Nanobody design against a DUF1937 domain-containing protein from a viral metagenome

Target sequence: MEKTSEITYLASVYFSPDWKVKEHRYNLACQACNFLIRDENIMVFSPIVHWHHVSVRFGIPGDYQTWKEYNGRMIELLSSFTILLTNDWEESKGGADELEYAQLLGKPIKTLKHLKNNKFKLLD

Starting nanobody, numbered sequentially along the chain: QVQLVESGGGLVQAGGSLRLSCAASGATDSLYAMTWFRQAPGKEREFVAAVAWRTGSATYLPSVKGRFTISRDNAKNTVYLQMSSLKPEDTAVYYCGGSLSYSARRVESIDYWGQGTQVTVSS

All structures and outcomes here come from computational prediction, not measurement.

Trial 1. With asparagine in place of Tyr32 (CDR1) and isoleucine in place of Leu100 (CDR3), the nanobody's predicted binding outperformed the starting sequence. Tyr32 had packed against target Lys68 and Tyr101, whereas asparagine only grazed Lys68. Isoleucine kept the backbone hydrogen bond to Lys68. The benefit may have arisen further along CDR3, where Ser103 gained packing on target Glu100 and Arg105 a hydrogen bond to target Gln103. Both mutations, their separate effects unknown, entered the parent sequence.

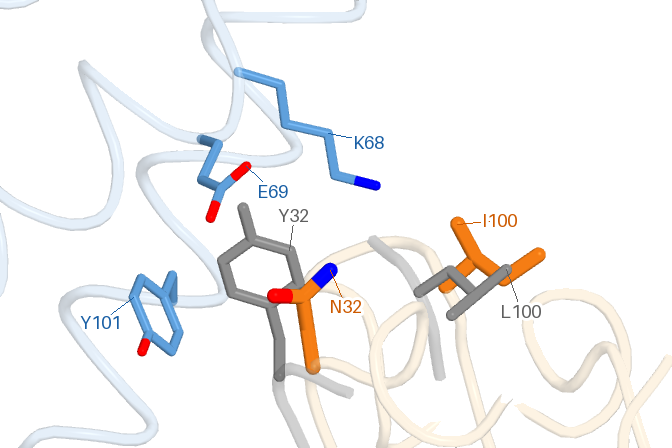
Asparagine in place of Tyr32 and isoleucine in place of Leu100, with old side chains gray, new ones orange and target Lys68, Glu69 and Tyr101 blue. Only one of the repeated predictions is pictured each time, with dashes for its possible hydrogen bonds; the text follows the consensus of the predictions, so the two can differ.

Trial 2. For the variant with glycine in place of Thr55 (CDR2) and phenylalanine in place of Arg105, predicted binding deteriorated sharply. Thr55 had rested on target Glu76 and Leu105, while Arg105 formed a salt bridge with target Glu100 besides its bond to Gln103. The replacements could supply neither that packing nor that charge, but the variant could not be placed reliably. The parent sequence stood.

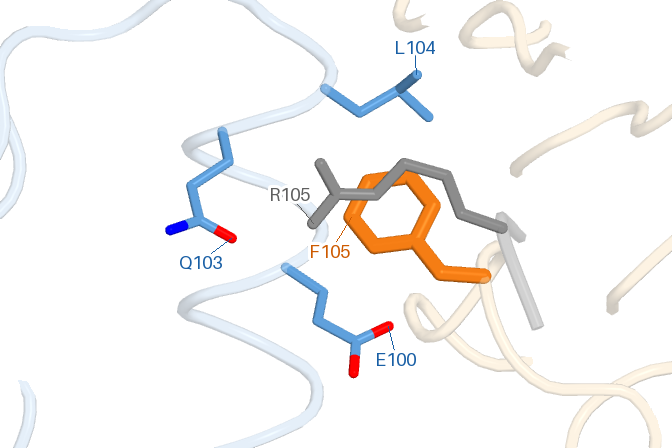
Phenylalanine in place of Arg105, with target Glu100, Gln103 and Leu104.

Trial 3. Modelling threonine in place of Ser103 indicated impaired binding. Like serine, threonine hydrogen-bonded to target Asp97 through both backbone and side chain, and packed on target Glu100. The contacts did not explain the decline, and serine stayed.

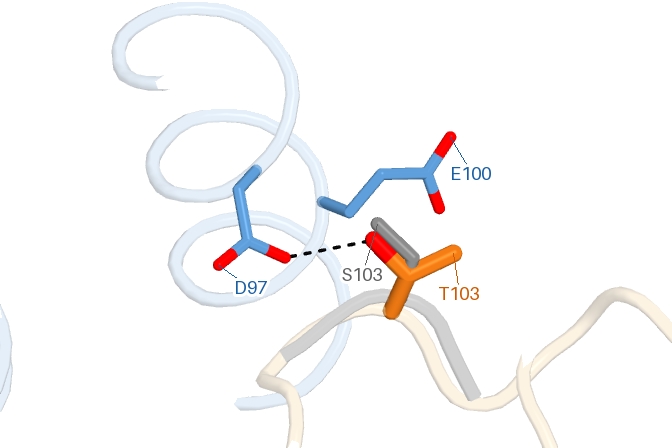
Threonine in place of Ser103, with target Asp97 and Glu100.

Trial 4. Serine in place of Ile100, threonine in place of Ser103 and leucine in place of Arg105 were together predicted to reduce affinity greatly. No dependable binding arrangement emerged. The discarded set combined the unfavorable threonine with a smaller residue at the backbone link to target Lys68 and removal of the charge facing target Glu100.

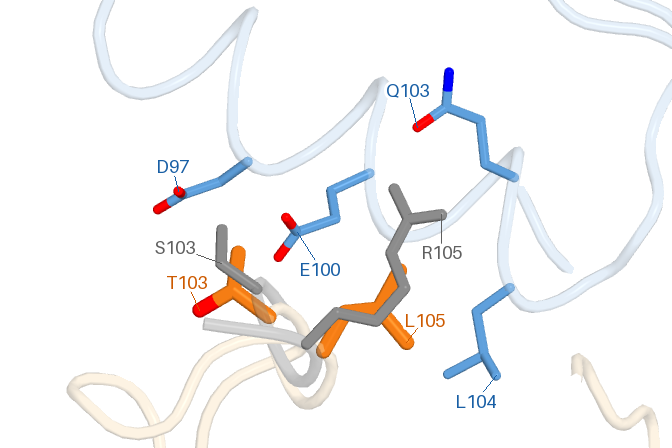
Threonine in place of Ser103 and leucine in place of Arg105, with target Asp97, Glu100, Gln103 and Leu104.

Trial 5. The variant with glutamate in place of Arg54 (CDR2) was predicted to bind far less strongly. Arginine had packed on target Arg73 and Glu76, forming a salt bridge with the latter despite the former's like charge. Charge reversal presumably turned that attraction into repulsion, with no adequate compensation from Arg73. The variant's position was uncertain, and arginine was retained.

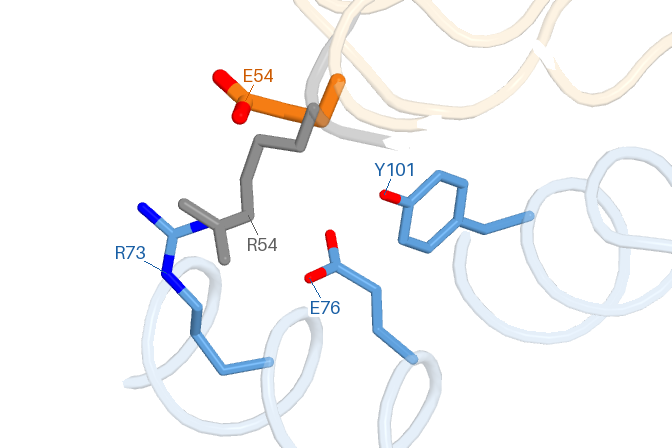
Glutamate in place of Arg54, with target Arg73, Glu76 and Tyr101.

Trial 6. With arginine in place of Ser57 (CDR2), modelled engagement of the target waned greatly. Both residues packed on target Leu105, so the contacts offered little explanation. A long, charged side chain may suit this hydrophobic spot poorly. Serine remained.

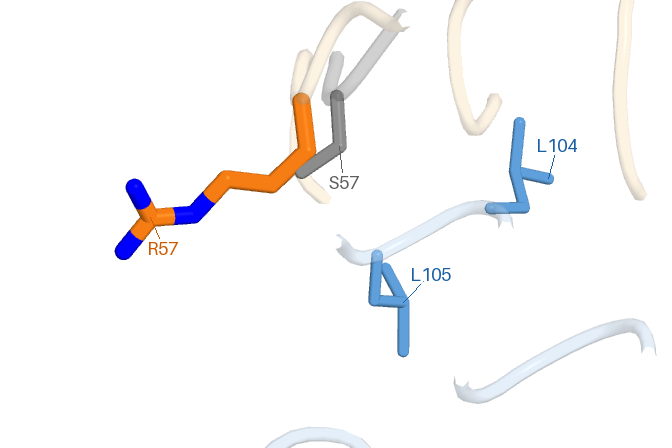
Arginine in place of Ser57, with target Leu104 and Leu105.

Trial 7. With glycine in place of Ser101 (CDR3) and leucine in place of Arg105, predicted binding underperformed the parent sequence. Glycine lost serine's faint contact with target Lys68 and Asp97. Leucine exchanged arginine's salt bridge and bond to target Gln103 for packing and a backbone hydrogen bond with target Glu100. The nanobody's Ser103 and Ala104 also gained bonds to Glu100, but its backbone bonds from Ile100 to Lys68 and from Tyr102 and Ser103 to Asp97 disappeared. CDR3 seemed to have traded away better anchors, and neither mutation was kept.

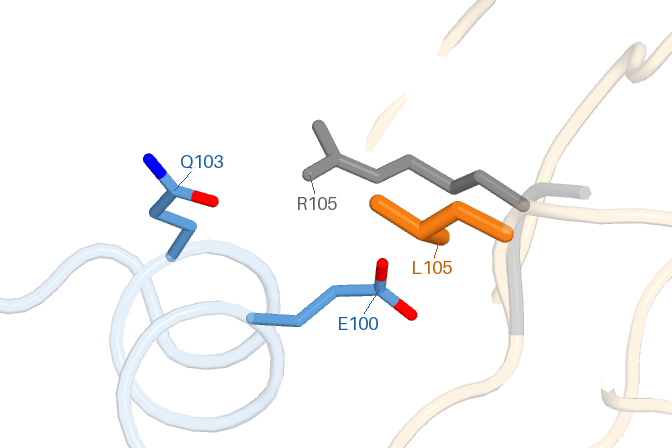
Leucine in place of Arg105, with target Glu100 and Gln103.

Trial 8. For tyrosine in place of Ser103, computed binding deteriorated severely. Serine had sat against target Asp97 and Glu100, hydrogen-bonding to Asp97. An aromatic ring was probably too bulky there, although no trustworthy complex was available to show it. The parent sequence was unchanged.

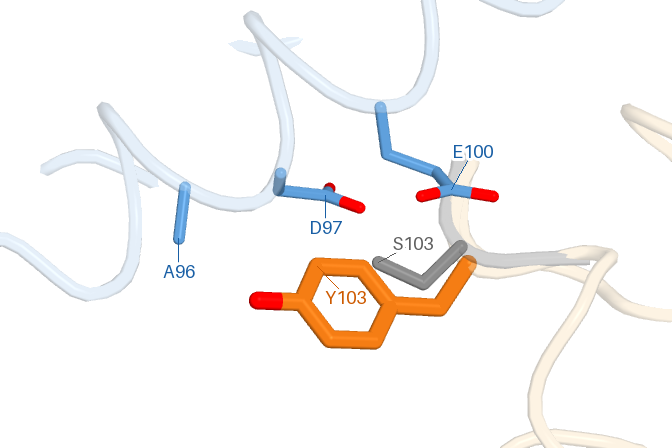
Tyrosine in place of Ser103, with target Ala96, Asp97 and Glu100.

Trial 9. Modelling tyrosine in place of Arg54 and lysine in place of Ser101 indicated heavily impaired binding. Tyrosine could not reproduce the salt bridge to target Glu76, and lysine put a positive charge where serine had brushed target Lys68 and Asp97. Either could have contributed to the lack of a settled binding position, and both were dropped.

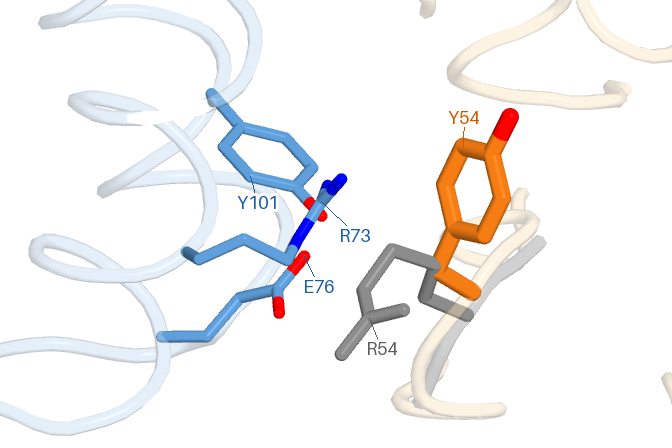
Tyrosine in place of Arg54, with target Arg73, Glu76 and Tyr101.

Trial 10. Lysine in place of Arg54 and glycine in place of Ser103 were jointly predicted to lower affinity sharply. Lysine preserved the charge that had paired with target Glu76 but lacked arginine's flat guanidinium group, while glycine removed the hydroxyl bonded to target Asp97. The variant had no reliable placement and was set aside, leaving open whether lysine alone would serve.

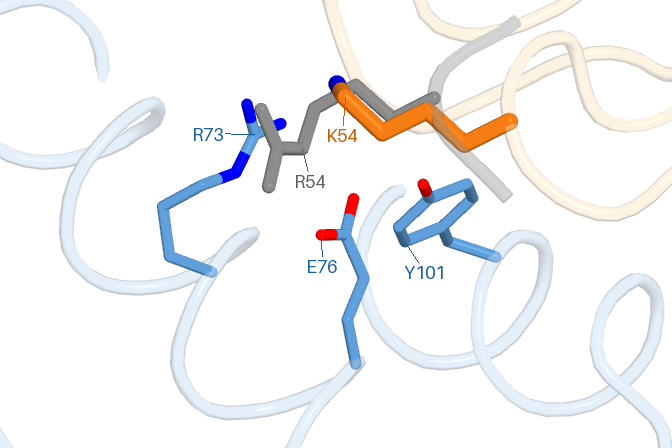
Lysine in place of Arg54, with target Arg73, Glu76 and Tyr101.

Trial 11. The variant with phenylalanine in place of Asn32 was predicted to bind more strongly. Where asparagine had only grazed target Lys68, the ring packed on Lys68, Glu69 and Tyr101, probably covering their nonpolar surfaces better. The nanobody's Ser57 and Tyr102 gained hydrogen bonds to the target backbone at Leu105 and Gly72, respectively, and Tyr102 also packed on target Tyr64. These gains apparently outweighed the loss of hydrogen bonds from Tyr102 and Ser103 to target Asp97. Phe32 joined the parent sequence.

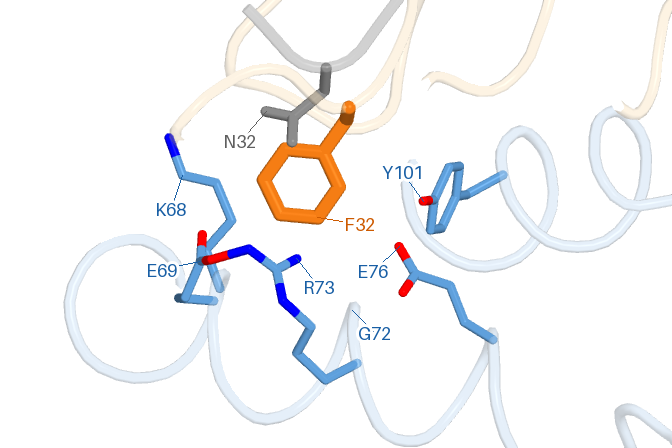
Phenylalanine in place of Asn32, with target Lys68, Glu69, Gly72, Arg73, Glu76 and Tyr101.

Trial 12. With methionine in place of Val51, aspartate in place of Ala52 and methionine in place of Thr55, all in CDR2, predicted engagement fell steeply. Val51 had lightly touched target Leu104, while Ala52 and Thr55 packed on target Leu104 and Leu105, respectively. Added charge and bulk may have disrupted this hydrophobic fit, but no credible complex resulted, and none of the three was kept.

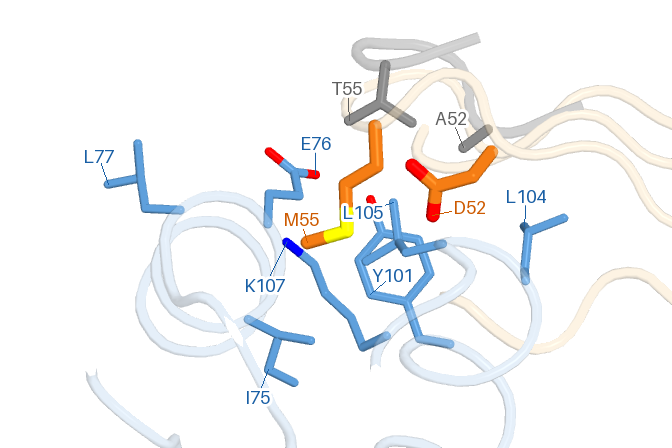
Methionine in place of Thr55 and aspartate in place of Ala52, overlaid on the parent sequence's pose, with target residues including Glu76, Tyr101, Leu104 and Leu105.

Trial 13. With arginine in place of Phe32 and lysine in place of Ala33 (CDR1), predicted binding fell far short of the parent sequence. The pair removed the ring lying on target Lys68, Glu69 and Tyr101, and lengthened a residue that had just reached target Leu104. Two new positive charges near Lys68 and Leu104 were plausibly unwelcome, though the variant's position was unresolved. Both were discarded.

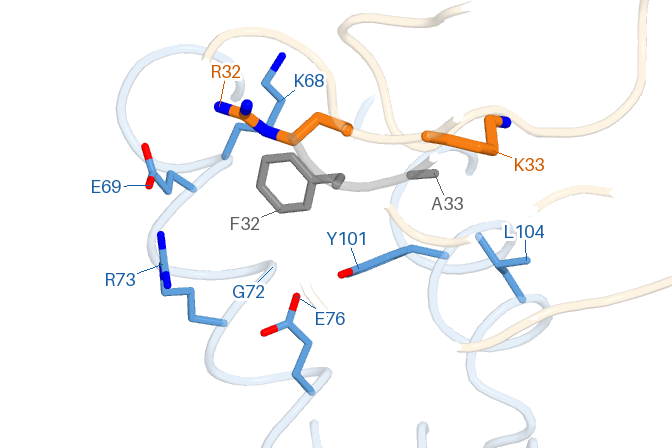
Arginine in place of Phe32 and lysine in place of Ala33, with target residues including Lys68, Glu69, Tyr101 and Leu104.

Trial 14. For threonine in place of Ala58 (CDR2), asparagine in place of Ser101 and valine in place of Ser103, predicted binding improved. Threonine, like alanine, only skimmed target Leu104. Ser101 had made marginal contact with target Tyr64 and Lys68, whereas asparagine, whose amide can both donate and accept, hydrogen-bonded to Tyr64, Gln65 and Lys68 and packed on Tyr64. Valine exchanged serine's hydrogen bond to target Glu100 for packing on Asp97 and Glu100. No mutation could be credited individually, and all three were carried forward.

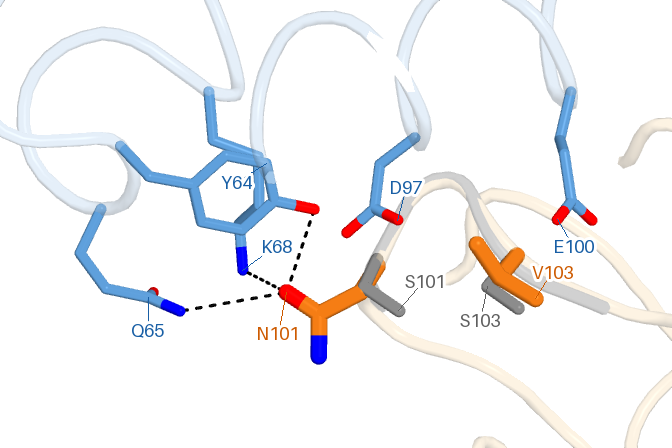
Asparagine in place of Ser101 and valine in place of Ser103, with target Tyr64, Gln65, Lys68, Asp97 and Glu100.

Trial 15. Modelling valine in place of Thr55, serine in place of Ile100 and tyrosine in place of Ala104 (CDR3) indicated impaired binding. Valine preserved the packing on target Glu76 and Leu105, and serine the backbone bond to target Lys68. Alanine had hardly reached target Leu104, while tyrosine packed on Leu104 and Glu100 and made a backbone bond to Glu100. The nanobody's Ser57 gained a bond to the Leu104 backbone, but its Thr59 lost packing on that leucine, and its Asn101 lost bonds to target Gln65 and Lys68. Those losses may have dominated, and the parent sequence stood.

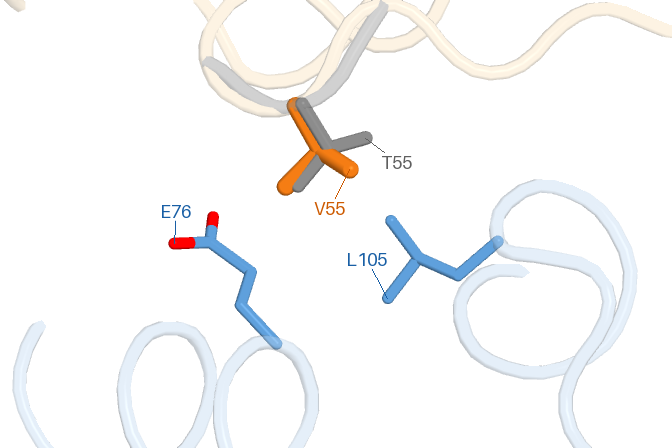
Valine in place of Thr55, with target Glu76 and Leu105.

Trial 16. Tyrosine in place of Ala104, on its own, was predicted to reduce affinity. It made the same new contacts with target Glu100 and Leu104. However, the nanobody's Arg54 lost a salt bridge to target Glu69, and its Asn101 lost packing on target Tyr64 and the bond to Gln65. The ring apparently made local gains by unsettling contacts elsewhere, so alanine stayed.

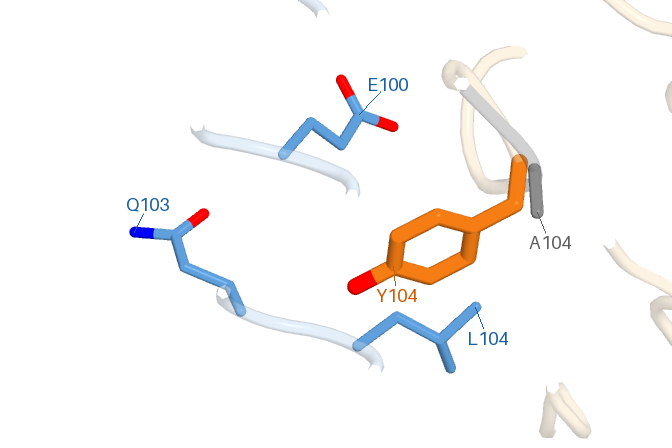
Tyrosine in place of Ala104, with target Glu100, Gln103 and Leu104.

Trial 17. The variant with histidine in place of Tyr102 and isoleucine in place of Val103 was predicted to bind much less strongly. Tyr102 had packed among target Tyr64, Lys68, Gly72, Asp97, Glu98 and Tyr101, hydrogen-bonding to the Lys68 and Gly72 backbone and, through its own backbone, to Tyr64. Histidine probably could not span that pocket, though isoleucine might also have crowded valine's site against target Asp97 and Glu100. No convincing complex emerged, and neither was adopted.

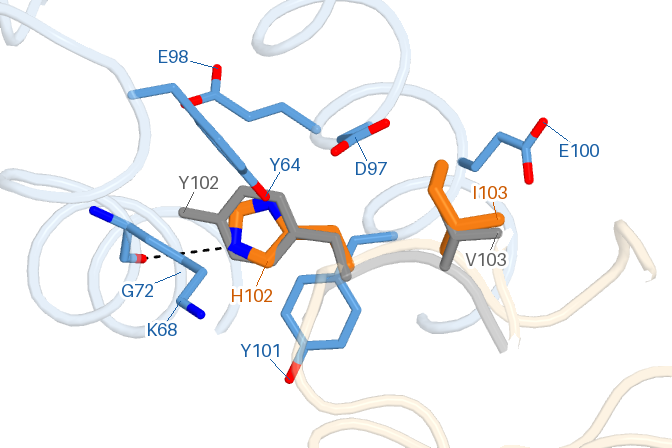
Histidine in place of Tyr102 and isoleucine in place of Val103, with target Tyr64, Lys68, Gly72, Asp97, Glu98, Glu100 and Tyr101.

The best design came from trial 14 and differed from the start by Phe32, Thr58, Ile100, Asn101 and Val103. Its predicted binding was far better than the starting nanobody's, with moderate confidence in the modelled interface.

Final sequence: QVQLVESGGGLVQAGGSLRLSCAASGATDSLFAMTWFRQAPGKEREFVAAVAWRTGSTTYLPSVKGRFTISRDNAKNTVYLQMSSLKPEDTAVYYCGGSINYVARRVESIDYWGQGTQVTVSS

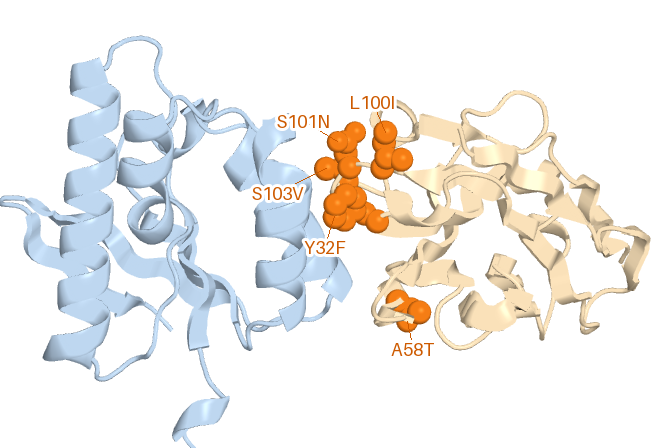
The whole final complex, with the target pale blue, the nanobody pale orange and side chains that differ from the start as orange spheres.

On this largely helical surface, the predictions favored two aromatic nanobody residues: Tyr102 in the pocket lined by target Tyr64, Lys68, Gly72, Asp97, Glu98 and Tyr101, and Phe32 over target Lys68, Glu69 and Tyr101. In CDR3 they favored a combination of Ile100 bonding through its backbone to target Lys68, a neutral amide at 101 reaching target Tyr64, Gln65 and Lys68, and a compact valine at 103. Arg54 supplied positive charge for target Glu69 and Glu76, as Arg106, never varied, did for target Glu100. Small, uncharged CDR2 residues at 52, 55, 57 and 59 covered target Leu104 and Leu105.

The predictions argued against glutamate at nanobody position 54, arginine at 57, threonine at 103 and tyrosine at 103 or 104. Less certainly, because the mutations came in groups, they disfavored replacing Tyr102 or Arg105 and adding charge at 32, 33, 52 or 101.